Interviewer: The target is (2E)-enoyl-[ACP] glycyltransferase from Streptomyces coeruleorubidus: MTDEALLTQVLMPYKDHCKYLRSAVVTETDGRASARCEFEIPESCYIDDTGHLNSVEVNICYNQMMYYLVAKSVKEGLGTGFESWTLEDFWKHQLPDILIARFSSNFRRPVNPRVFSGEMEFRSVTRRAPAGGSPFVHADTAFRYWDADAGRCDGEATLAFVNVP

The starting nanobody, numbered sequentially along its chain, is: QVQLVESGGGLVQAGGSLRLSCAASGFTSGIIIMAWFRRAPGKEREFVAAILVNTGKPFYTDSVKGRFTISRDHAKNTVSLQMNSLRPEDTAVYYCAAAKIPTLESEEYNYWGQGTRVTVSA

Designer: All structures and binding changes here are computed predictions, not laboratory measurements.

Interviewer: What does F59L do in the binder's CDR2?

Designer: It is predicted to be neutral. Leucine rests against target Met12 just as phenylalanine does, so the ring seems dispensable. The starting design remains the parent, the best so far and the basis for the next mutation.

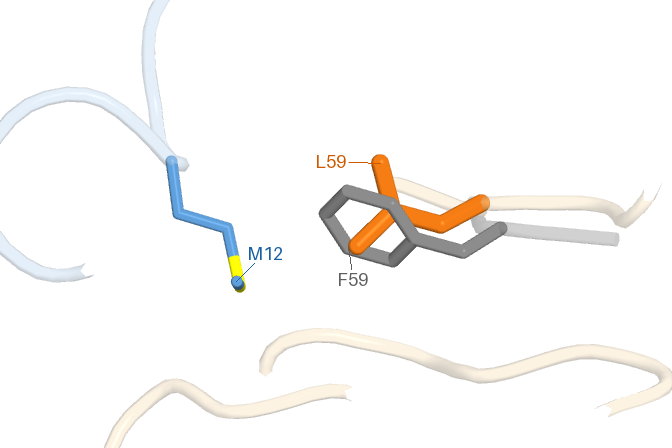
F59L beside target Met12, with the old side chain gray, the new one orange and the target blue. The close-ups each come from a single predicted structure, whose polar contacts are dashed; the text follows the consensus of the predictions, so the two can differ.

Interviewer: And P102N, in CDR3?

Designer: It underperforms badly in silico and is dropped. Binder Pro102 nestles against target Gln9, Met12 and Trp91. The asparagine's contacts are unknown, but losing a rigid, nonpolar ring there is a plausible cause.

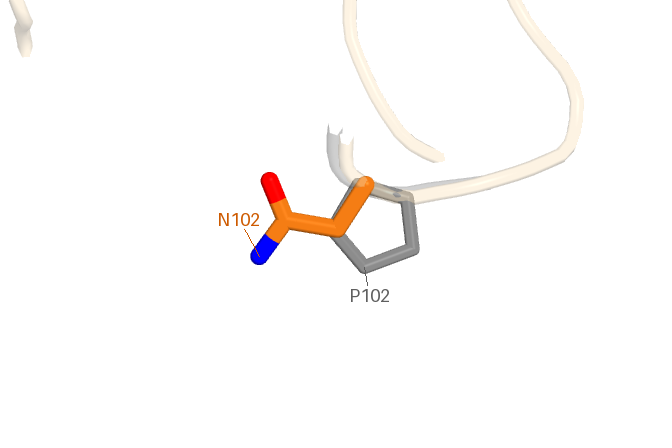
P102N, with the old binder laid onto the new pose.

Interviewer: What about F59M?

Designer: The prediction is neutral, so the parent stays. Methionine also lies against target Met12, suggesting that several hydrophobic shapes can cover this spot.

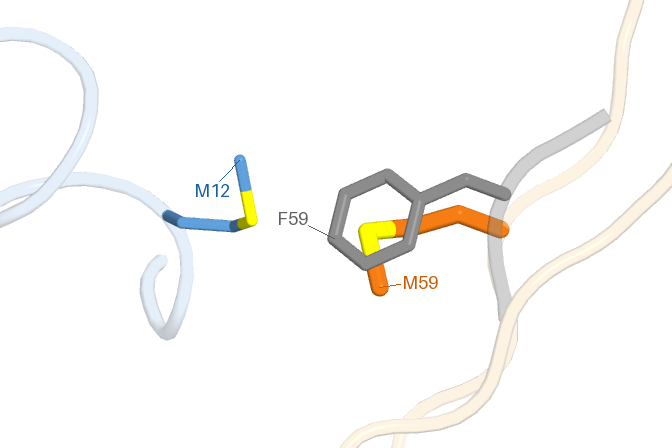
F59M beside target Met12.

Interviewer: How does S29D+N54R fare?

Designer: It outperforms the parent in silico and replaces it. In CDR1, Ser29 only grazes target Lys92, whereas Asp29 forms a salt bridge with it. In CDR2, Asn54 hardly reaches target Leu95, while the longer arginine lies along both Leu95 and Pro96. Binder Lys100 also gains contact with target Glu88. The mutations arrive together, so neither gets sole credit.

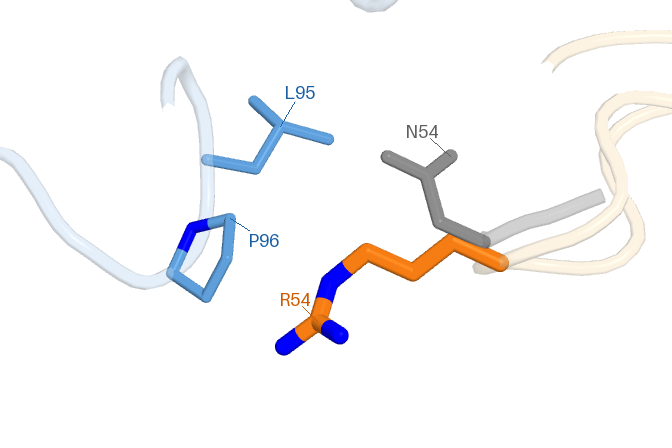
N54R beside target Leu95 and Pro96.

Interviewer: What happens with R54D?

Designer: It is predicted to be deleterious, so Arg54 stays. Aspartate gives up target Leu95 and Pro96 and finds no lasting partner. It is probably too short and polar for that nonpolar patch.

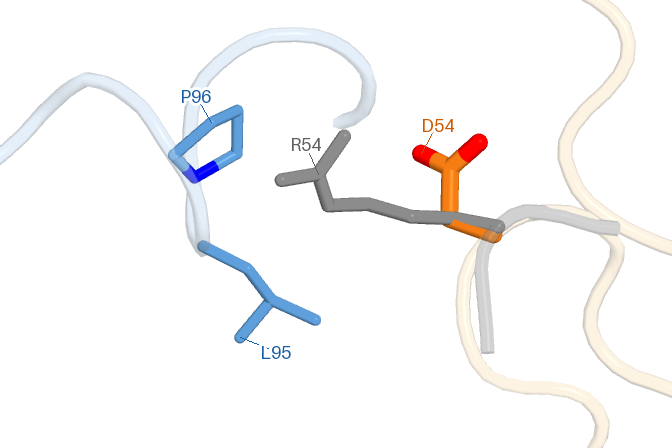
R54D with target Leu95 and Pro96.

Interviewer: And R54L+I101M?

Designer: The pair comes out neutral in silico and is not kept. Binder Leu54 still covers target Leu95 and Pro96, and Met101 in CDR3 takes over isoleucine's contact with target Trp91. Binder Asp29 loses its salt bridge. Packing may matter more than charge at position 54, though one mutation could be masking the other.

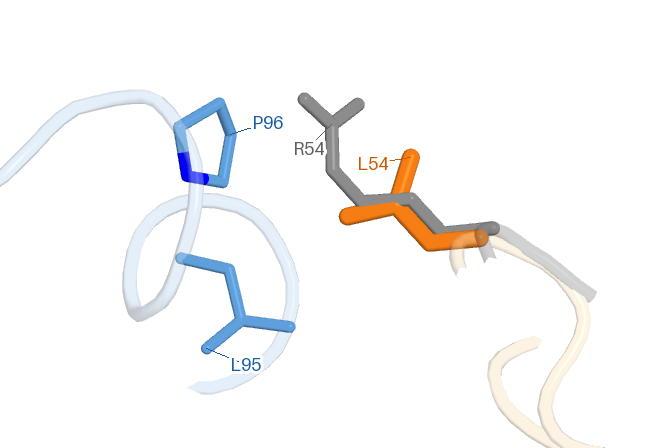
R54L beside target Leu95 and Pro96.

Interviewer: What does E108D do in CDR3?

Designer: It is predicted to be neutral, leaving the parent unchanged. Glutamate only brushes target Gln9, so little seems lost when the shorter aspartate makes no stable contact.

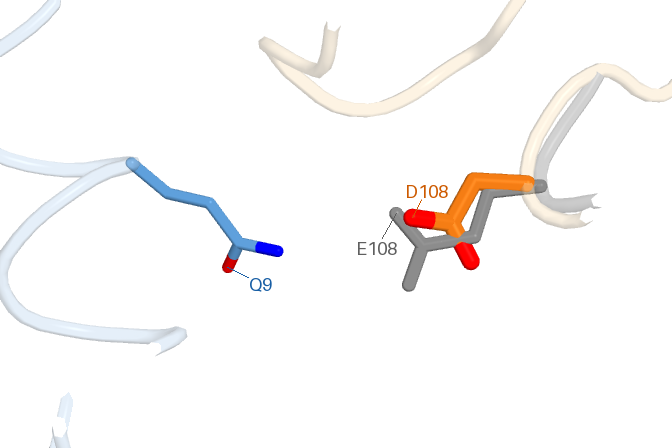
E108D with target Gln9.

Interviewer: How about I101S?

Designer: This mutation is predicted to be beneficial and is carried forward. Serine sits against target Trp91 as isoleucine does, so the contacts don't explain the gain.

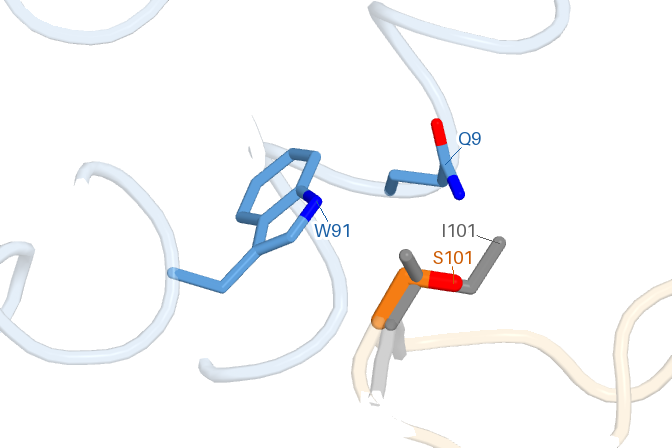
I101S with target Gln9 and Trp91.

Interviewer: And T55G, in CDR2?

Designer: The design outperforms the parent in silico and takes its place. Threonine merely skims target Leu95, and glycine has no persistent contact. Glycine allows backbone angles that threonine disfavors, which might help the loop settle around binder Arg54, but that is conjecture.

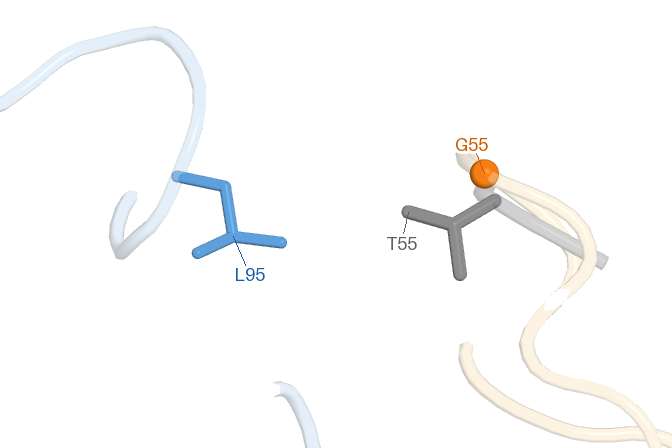
T55G with target Leu95.

Interviewer: What comes of S101M?

Designer: A neutral prediction, so Ser101 stays. Methionine keeps the contact with target Trp91, although binder Pro102 loses a backbone hydrogen bond to target Gln9. Since a large residue matches serine, small size alone is unlikely to explain serine's edge over isoleucine.

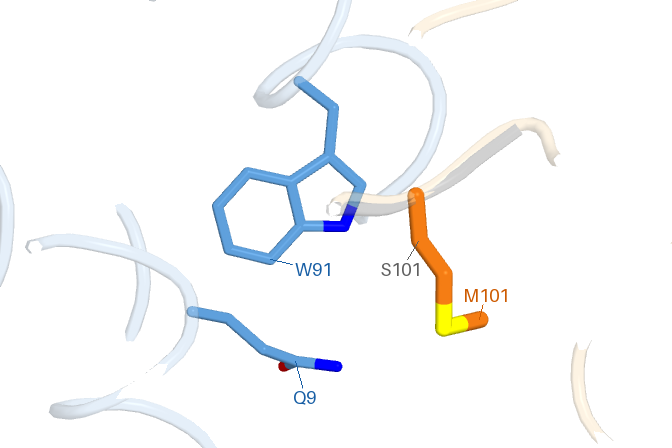
S101M with target Gln9 and Trp91.

Interviewer: What about L52M+T103I?

Designer: Together they are predicted to be neutral, and neither is kept. In CDR2, Met52 loosens leucine's contact with target Pro13. In CDR3, Ile103 grazes target Gln9 and Met12, where threonine grazes only Met12, and binder Leu104 moves onto Met12. Small gains and losses may cancel.

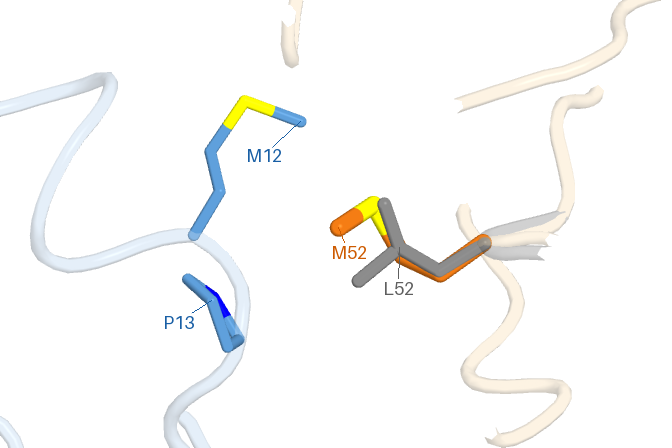
L52M with target Met12 and Pro13.

Interviewer: How does R54I fare?

Designer: It underperforms severely in silico, and the parent stands. Isoleucine holds target Leu95 but loses Pro96. New contacts, including a salt bridge from binder Lys57 to target Asp16, don't compensate. Isoleucine branches closer to the backbone than leucine, which may keep it from spanning the patch. Being hydrophobic is apparently not enough.

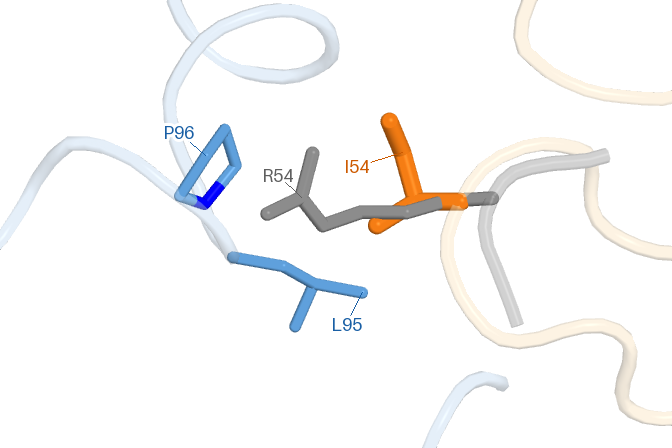
R54I with target Leu95 and Pro96.

Interviewer: And P102V?

Designer: It is predicted to be strongly deleterious and is discarded. Proline fits against target Gln9, Met12 and Trp91, with its backbone hydrogen-bonded to Gln9, whereas the valine design cannot be placed reliably. With both a polar and a nonpolar replacement faring poorly, proline's ring and backbone constraint probably matter.

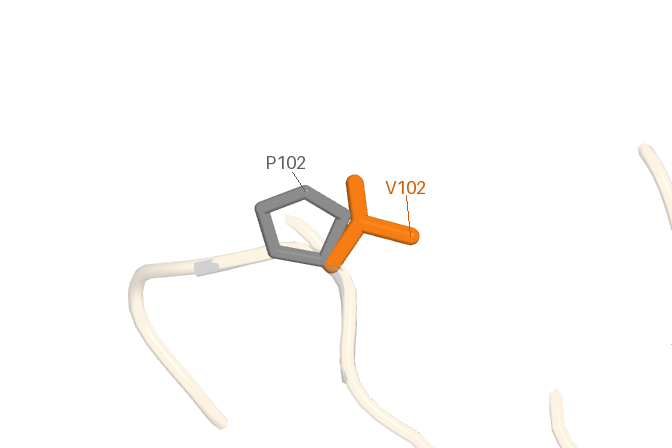
P102V, with the old binder superimposed on the new pose.

Interviewer: What does K57D do in CDR2?

Designer: It underperforms the parent in silico, so Lys57 stays. Despite lying near the like charge of target Lys19, the lysine hydrogen-bonds to the backbone of target Met12 and Tyr14 and leans on Pro13. Aspartate trades all that for a salt bridge with target Lys15. It lacks lysine's reach and hydrogen-bond donors, which seem worth more than the new charge pair.

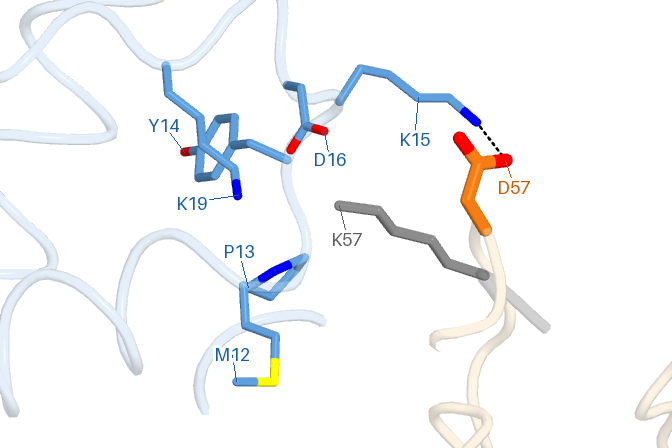
K57D with target Met12, Pro13, Tyr14, Lys15, Asp16 and Lys19.

Interviewer: How about E108Q?

Designer: That is neutral in silico and is not adopted. Glutamine, like glutamate, only skirts target Gln9, so the charge appears unimportant.

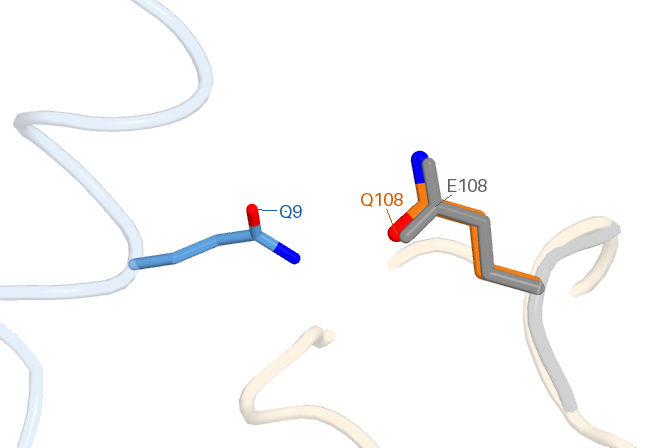
E108Q with target Gln9.

Interviewer: And R54N+S101P?

Designer: The pair is predicted to be highly deleterious, so the parent holds. Binder Asn54 lets go of target Leu95 and Pro96. Binder Pro101 still meets target Trp91, but its neighbor Pro102 loses the hydrogen bond to target Gln9. New polar contacts with target Glu88 and Gln9 don't rescue the design. Either mutation, or both, could be responsible.

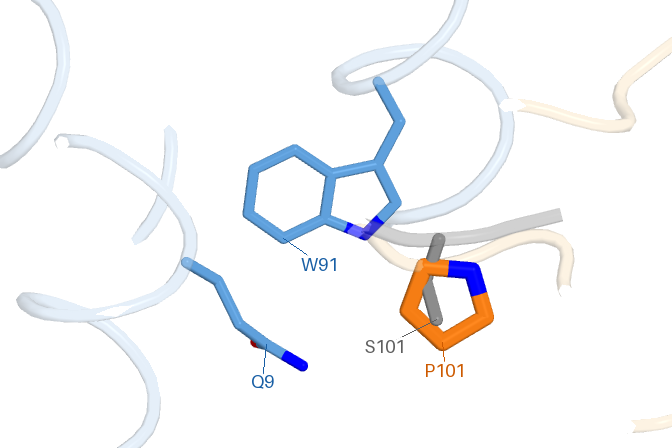
S101P with target Gln9 and Trp91.

Interviewer: Which design ranks best overall?

Designer: The one carrying S29D+N54R+T55G+I101S, which far outperforms the start in silico and has a confidently predicted interface: QVQLVESGGGLVQAGGSLRLSCAASGFTDGIIIMAWFRRAPGKEREFVAAILVRGGKPFYTDSVKGRFTISRDHAKNTVSLQMNSLRPEDTAVYYCAAAKSPTLESEEYNYWGQGTRVTVSA

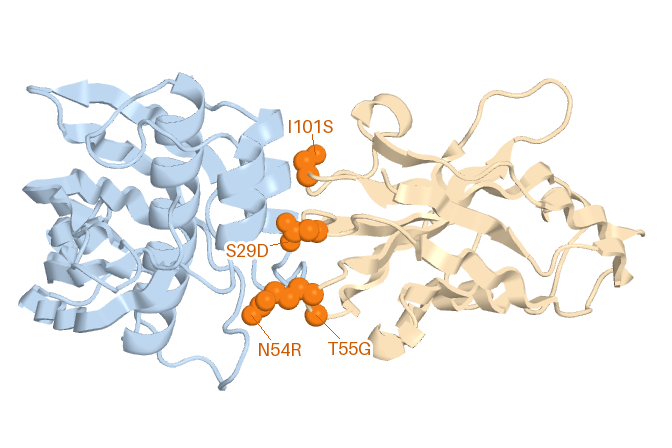
The final complex, with the target pale blue, the binder pale orange and the side chains that differ from the start as orange spheres.

Interviewer: What does this target want from a binder?

Designer: The predictions favor three anchors on the binder: proline at 102 against target Gln9, Met12 and Trp91, lysine at 57 bonding to the target's backbone, and a side chain at 54, such as arginine, that spans target Leu95 and Pro96.

Around them, they favor glycine at binder position 55, serine or methionine at 101 against target Trp91, and a hydrophobic residue at 59 over target Met12. Binder Asp29 pairs with target Lys92, though its own contribution is untested, and binder position 108 tolerates conservative changes. They argue against replacing Pro102, reversing the charge at 57, or putting isoleucine or a short polar residue at 54.